# Minibinder changes at the CnxG interface

The target is CnxG, the small subunit of molybdopterin synthase from Pezizomycotina.

Target sequence: MSFKMLYFAAAADYAKCAAELLPAPCTVKELFALLDKKYPGMADVLESSMLTVNLEYVDLLDEHGAQGATVIKEGDEVAVIPPVSAG

Starting binder sequence: SKIRKVLRTLKNLLLAQARKTPDYEEKREAEDIAFDIENILNEDEVDVDDIEEAIERLEDFYEKYGGFFDEQDRKFLKYLIKLLTRLKNN

Predicted starting complex, target first:
Amino acid sequence: MSFKMLYFAAAADYAKCAAELLPAPCTVKELFALLDKKYPGMADVLESSMLTVNLEYVDLLDEHGAQGATVIKEGDEVAVIPPVSAG
Amino acid sequence: SKIRKVLRTLKNLLLAQARKTPDYEEKREAEDIAFDIENILNEDEVDVDDIEEAIERLEDFYEKYGGFFDEQDRKFLKYLIKLLTRLKNN
């Protein structure tokens, strides 16, 4: 079981790919831990990034907001959208 | 808002492309759309009609100039337009 991970801007540079399949199911919190281990330096990019699951934003909230507990399922599409500067 | 975040990302992507493109027409159109987006961002409330017009301009721009972007930025532009379209319909 897998989901599709999309990397944009700086995130693609760290992953050295635009997309990959990752094991499902996976929580958003578990995804961040996995990417941090798999791609050294990615955690800093992720902390300033927007994340979407199936074109819906997932706000990274503290433990009370619980967005890190969102479950990514097989067939889902997840994207990391880091900040972009104009120049 | 989430629409504002997507709009801001789109504006910055267009301006970054405008700075590096050698094509004068692409540069002017990218800057023109970025200016329209900035005007939307300066309003207290986001008007859905303004978003729809921006999406139409972005889709036309993508059709005309998407091939001028490197592949990663082209896919990013396409994804952001799709995300904006999704958020507009909410």

Every structure and binding outcome here is computed rather than measured.

## Around target Thr52 and Tyr57

Y79I changes binder Tyr79, a helix 4 residue that touches target Leu6, Phe8, Leu55, Ala79 and Ile81 and hydrogen bonds to Thr52. The substitution greatly reduces predicted affinity. Ile79 reaches only target Phe8 and Leu55, probably because it lacks both a broad ring and a polar group. The starting design remains the parent sequence.

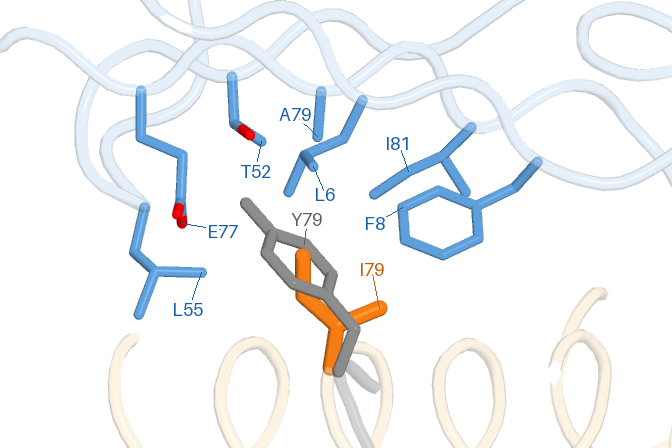
Y79I, with the old side chain gray, the new one orange, and target residues including Phe8, Thr52 and Leu55 blue. Dashes in these pictures mark polar contacts in a single prediction; the discussion ignores those that don't recur across predictions.

V6S changes binder Val6 on helix 1, which rests against target Tyr57. It helps predicted binding. Ser6 hydrogen bonds to Tyr57, suggesting that a small polar side chain suits this spot beside the tyrosine. This mutant becomes the parent sequence.

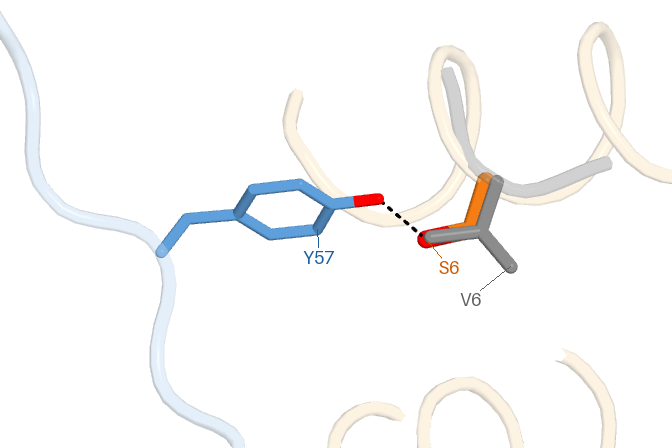
V6S beside target Tyr57.

N12D/L83I involves both helices. Binder Asn12 touches target Val84 and Ala86 and hydrogen bonds to the Val84 backbone, while binder Leu83 meets target Thr52, Leu55 and Tyr57. All told, the mutant is predicted to bind about as well as the parent sequence, which stays. Asp12 keeps its neighbors but loses the bond, and Ile83 trades target Leu55 for Ile81. Binder Tyr79 switches its hydrogen bond from target Thr52 to Glu77, so gains may offset losses.

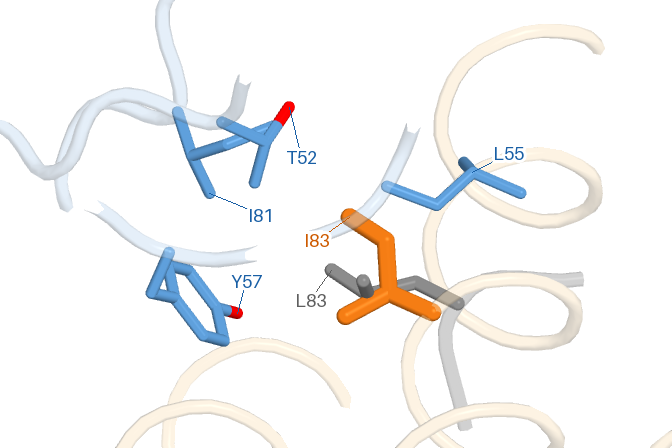
L83I among target Thr52, Leu55, Tyr57 and Ile81.

L15A/L83H replaces binder Leu15, which touches target Ala86 from helix 1, along with the same Leu83. The predicted consequence for complex formation is a large loss. Ala15 has no lasting contact, His83 leaves target Leu55 and Tyr57 for Met50 and Ile81, and binder Ser6 loses its hydrogen bond. A polar ring may fit poorly in this largely nonpolar patch, but either change could be responsible. Neither is kept.

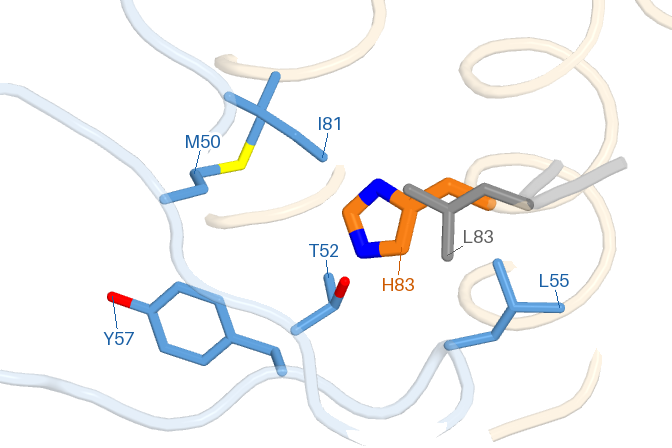
L83H with target Met50, Thr52, Leu55, Tyr57 and Ile81.

## The target's Phe8 patch and Met50

K75Q/F76D alters two neighbors on binder helix 4. Lys75 grazes target Phe8, while Phe76 lies against target Phe8, Ala9, Ile81 and Val84. Against the parent sequence, predicted binding is far weaker. No reliable placement of the binder emerges, so new contacts cannot be read. A carboxylate in a hydrophobic patch is a plausible cause, though it is not tested alone. The pair is dropped.

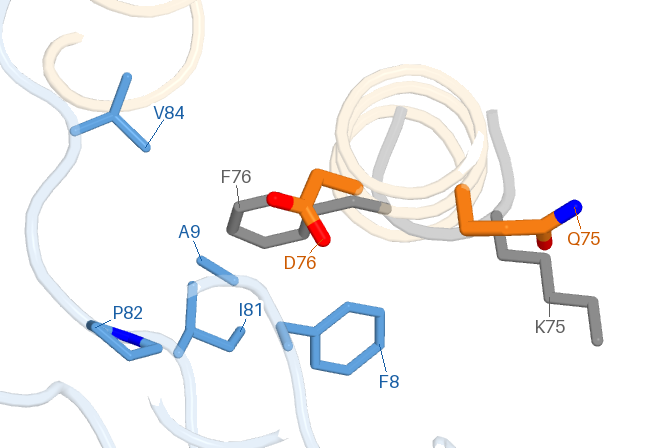
K75Q/F76D with target Phe8, Ala9, Ile81 and Val84.

K2M/F76H changes the same phenylalanine and binder Lys2, which touches target Tyr57 from helix 1. The double substitution is roughly neutral for predicted affinity and is not kept. Met2 still meets Tyr57, while His76 holds only target Phe8. New contacts elsewhere, including binder Thr9 with target Val84, may compensate.

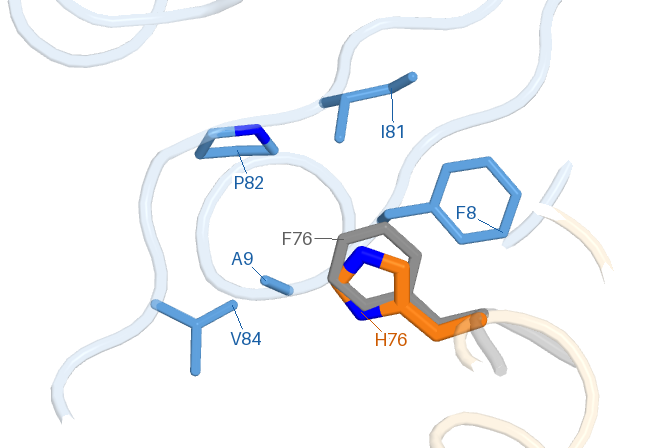
F76H facing target Phe8, Ala9, Ile81 and Val84.

Next is K5R/L83A. Binder Lys5 on helix 1 leans on target Met50, and binder Leu83 spans target Thr52, Leu55 and Tyr57. The pair helps predicted binding and joins the parent sequence. Arg5 stays on Met50, and Ala83 retains only Tyr57. Binder Arg86 gains packing against target Leu55 and Glu56, while the Ser6 hydrogen bond disappears. A smaller residue 83 may let helix 4 settle differently, but the credit cannot be divided.

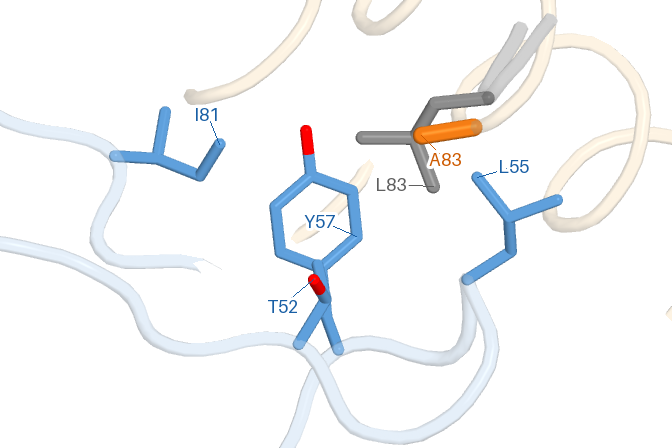
L83A with target Thr52, Leu55, Tyr57 and Ile81.

## The target's C-terminal tail and the surface under helix 4

R19N shortens binder Arg19 on helix 1, which touches target Gly87 and hydrogen bonds to the backbone of target Ala86. Overall, the mutant is expected to bind much as before and is not adopted. Asn19 gives up Gly87 but keeps the backbone bond, so an amide seems an adequate partner here.

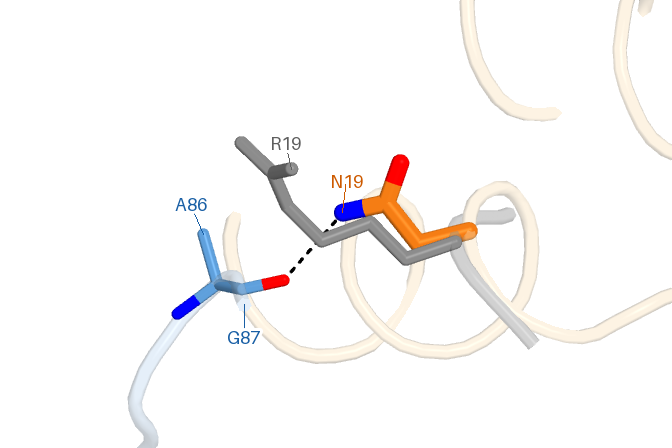
R19N beside target Ala86 and Gly87.

A16E/Y79H changes binder Ala16, which brushes target Ser85 and Ala86 from helix 1, and binder Tyr79, the partner of target Thr52. The computed effect on complex formation is negligible, and the parent sequence stands. Glu16 only skims target Val84. His79 loses target Leu6 and Ile81 but keeps Phe8, Leu55, Ala79 and the Thr52 bond. A ring with a polar group may preserve what isoleucine does not.

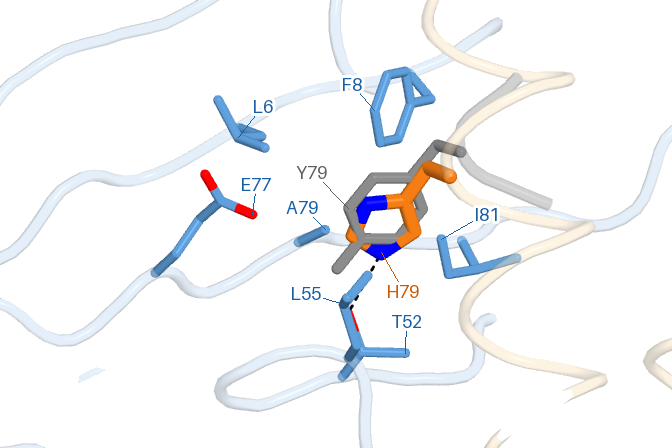
Y79H with target Phe8, Thr52, Leu55 and Ala79.

L87V trims binder Leu87, which sits against target Tyr57 near the end of helix 4. Compared with the parent sequence, modelled binding is weaker, so leucine stays. Val87 still touches Tyr57, and binder Ser6 regains its hydrogen bond. The contacts do not explain the loss.

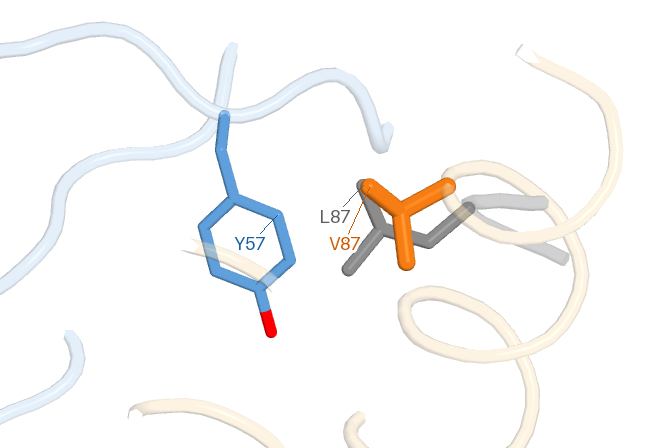
L87V beside target Tyr57.

L80F enlarges binder Leu80, a helix 4 residue in contact with target Ile81. The substitution sharply reduces predicted affinity and is discarded. The binder can no longer be placed with confidence, perhaps because the rigid ring needs more room than this site offers.

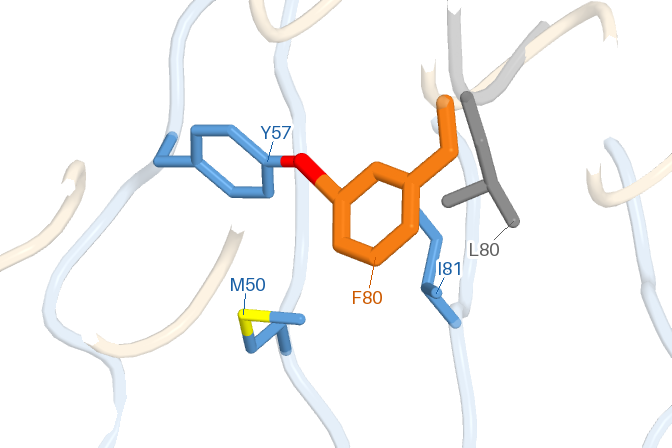
L80F with target Met50, Tyr57 and Ile81.

## Helix 1 against target Val84 and Met50

Consider N12I, at the binder asparagine that hydrogen bonds to the backbone of target Val84. It badly hurts predicted binding and is dropped. Ile12 still touches target Val84 and Ala86, but its side chain cannot hydrogen bond. Binder Leu15 and Arg19 also lose their interactions with Ala86, as does binder Phe76 with Val84. A branched, nonpolar residue may unsettle the target's tail in a way that the earlier aspartate, shaped like asparagine, does not.

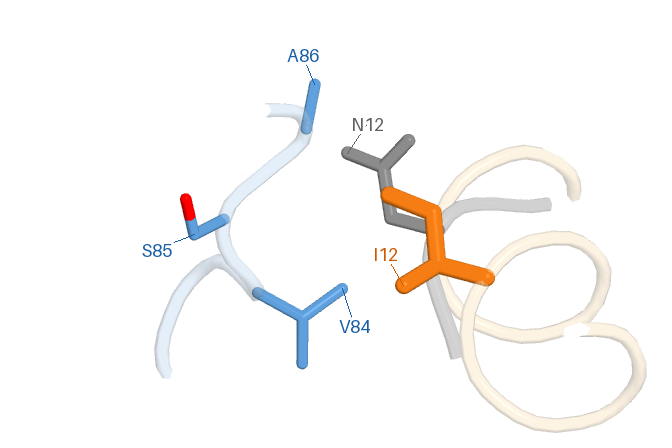
N12I with target Val84, Ser85 and Ala86.

R5L/R19A removes two binder arginines, Arg5 on target Met50 and Arg19 on target Ala86 and Gly87. All told, the mutant is predicted to bind more weakly and is set aside. Leu5 keeps Met50, while Ala19 makes no persistent contact. The missing backbone bond could matter, as could the loss of a polar tip at position 5.

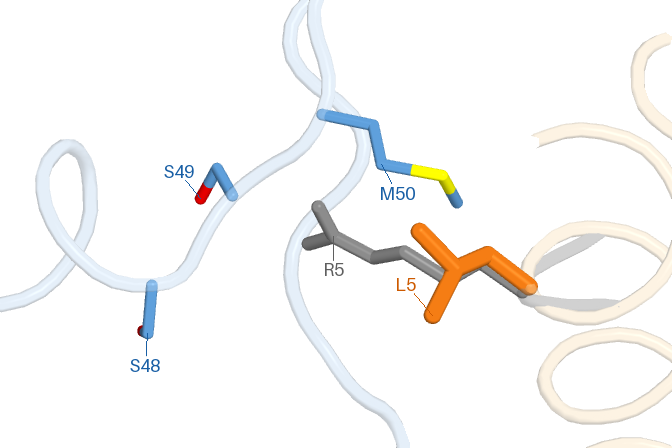
R5L near target Ser48, Ser49 and Met50.

N12S shortens binder Asn12 where it meets target Val84 and Ala86. The predicted consequence for complex formation is a loss, so asparagine stays. Ser12 preserves the Val84 backbone bond but no longer reaches Ala86. Since aspartate is tolerated without that bond in a double mutant, size and polarity together seem to matter more than the bond alone.

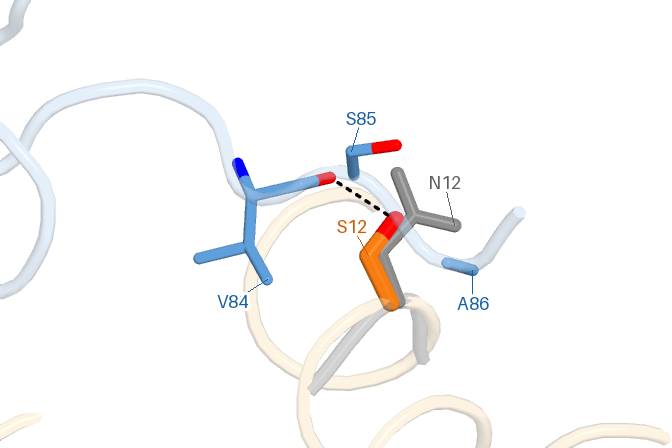
N12S with target Val84, Ser85 and Ala86.

R5I changes only binder Arg5, the neighbor of target Met50. Relative to the parent sequence, predicted binding is weaker, and arginine is retained. Ile5 also touches Met50, so that contact does not explain the difference. Arginine's reach or charge may help, and isoleucine is generally less favorable in a helix.

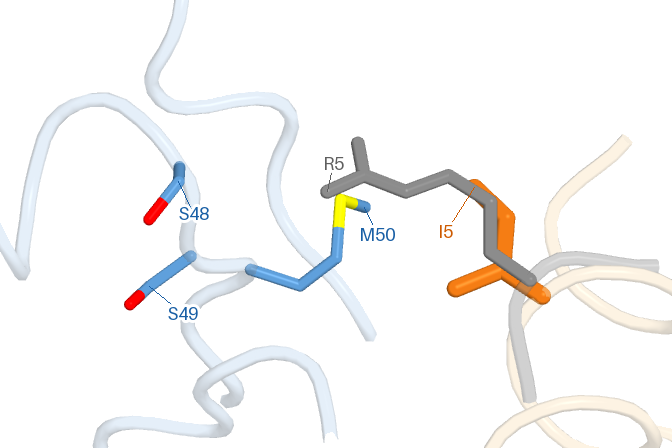
R5I near target Ser48, Ser49 and Met50.

## Helix 4 against target Phe8, Leu55 and Tyr57

K75G/F76Y changes binder Lys75, at the edge of target Phe8, and binder Phe76, on target Phe8, Ala9, Ile81 and Val84. The double substitution enhances predicted affinity and enters the parent sequence. Tyr76 keeps those contacts, adds target Pro82 and hydrogen bonds to its backbone. Gly75 remains marginal, and binder Lys2 gains a salt bridge to target Asp59. The added hydroxyl is a plausible contributor, though no mutant separates the two changes.

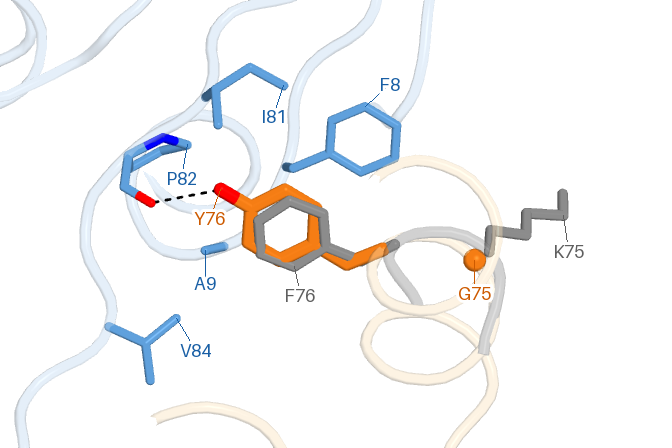
K75G/F76Y with target Phe8, Ala9, Ile81, Pro82 and Val84.

Now take K82L/L87F. Binder Lys82 rests on target Leu55, and binder Leu87 on target Tyr57. The pair leaves predicted binding essentially unchanged and is not kept. Leu82 holds Leu55, but Phe87 finds no stable partner. Gains on helix 1 may balance this, as binder Lys2, Ser6 and Thr9 make new interactions with target Met50, Tyr57 and Val84, respectively.

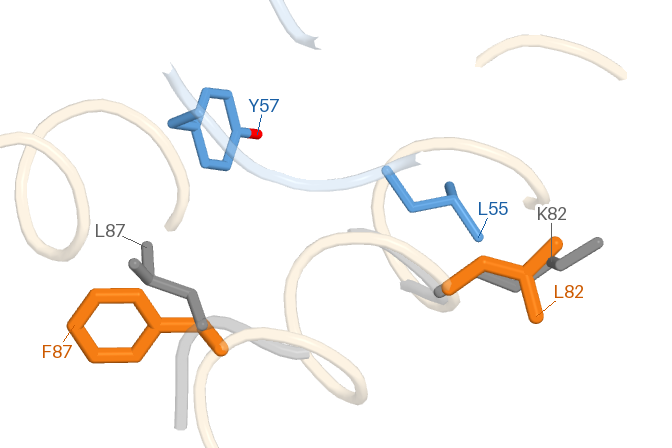
K82L/L87F beside target Leu55 and Tyr57.

## The whole interface

The best design carries K5R/V6S/K75G/F76Y/L83A. It is predicted to bind far better than the starting design, with a confidently modelled interface.

Final binder sequence: SKIRRSLRTLKNLLLAQARKTPDYEEKREAEDIAFDIENILNEDEVDVDDIEEAIERLEDFYEKYGGFFDEQDRGYLKYLIKALTRLKNN

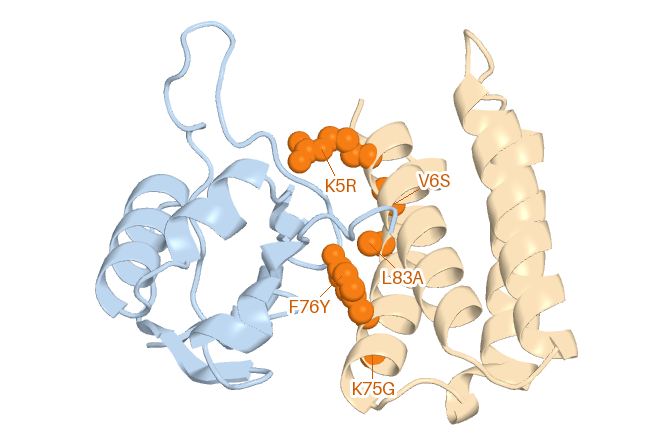
The final complex, with the target pale blue, the binder pale orange, and side chains that differ from the start as orange spheres.

On binder helix 4, the predictions favor rings that can also hydrogen bond. Tyr76 and Tyr79 cover the hydrophobic surface around target Phe8 and Ile81 while bonding to the Pro82 backbone and Thr52, respectively. Leucine is preferred at binder positions 80 and 87, alanine does well at 83 when paired with Arg5, and binder Arg86 forms a salt bridge with target Glu56.

On helix 1, they favor polar side chains. Binder Asn12 and Arg19 hold the backbone of the target's tail, and binder Lys2 pairs with target Asp59. Binder Arg5 lies on target Met50 and, in the final model, bonds to the backbone of Ser48. Serine suits position 6, although its hydrogen bond to target Tyr57 comes and goes.

The predictions argue against isoleucine at binder positions 5, 12 and 79, serine at 12, phenylalanine at 80 and valine at 87. Aspartate at 76 and histidine at 83 also look worth avoiding, though each is seen only alongside another change.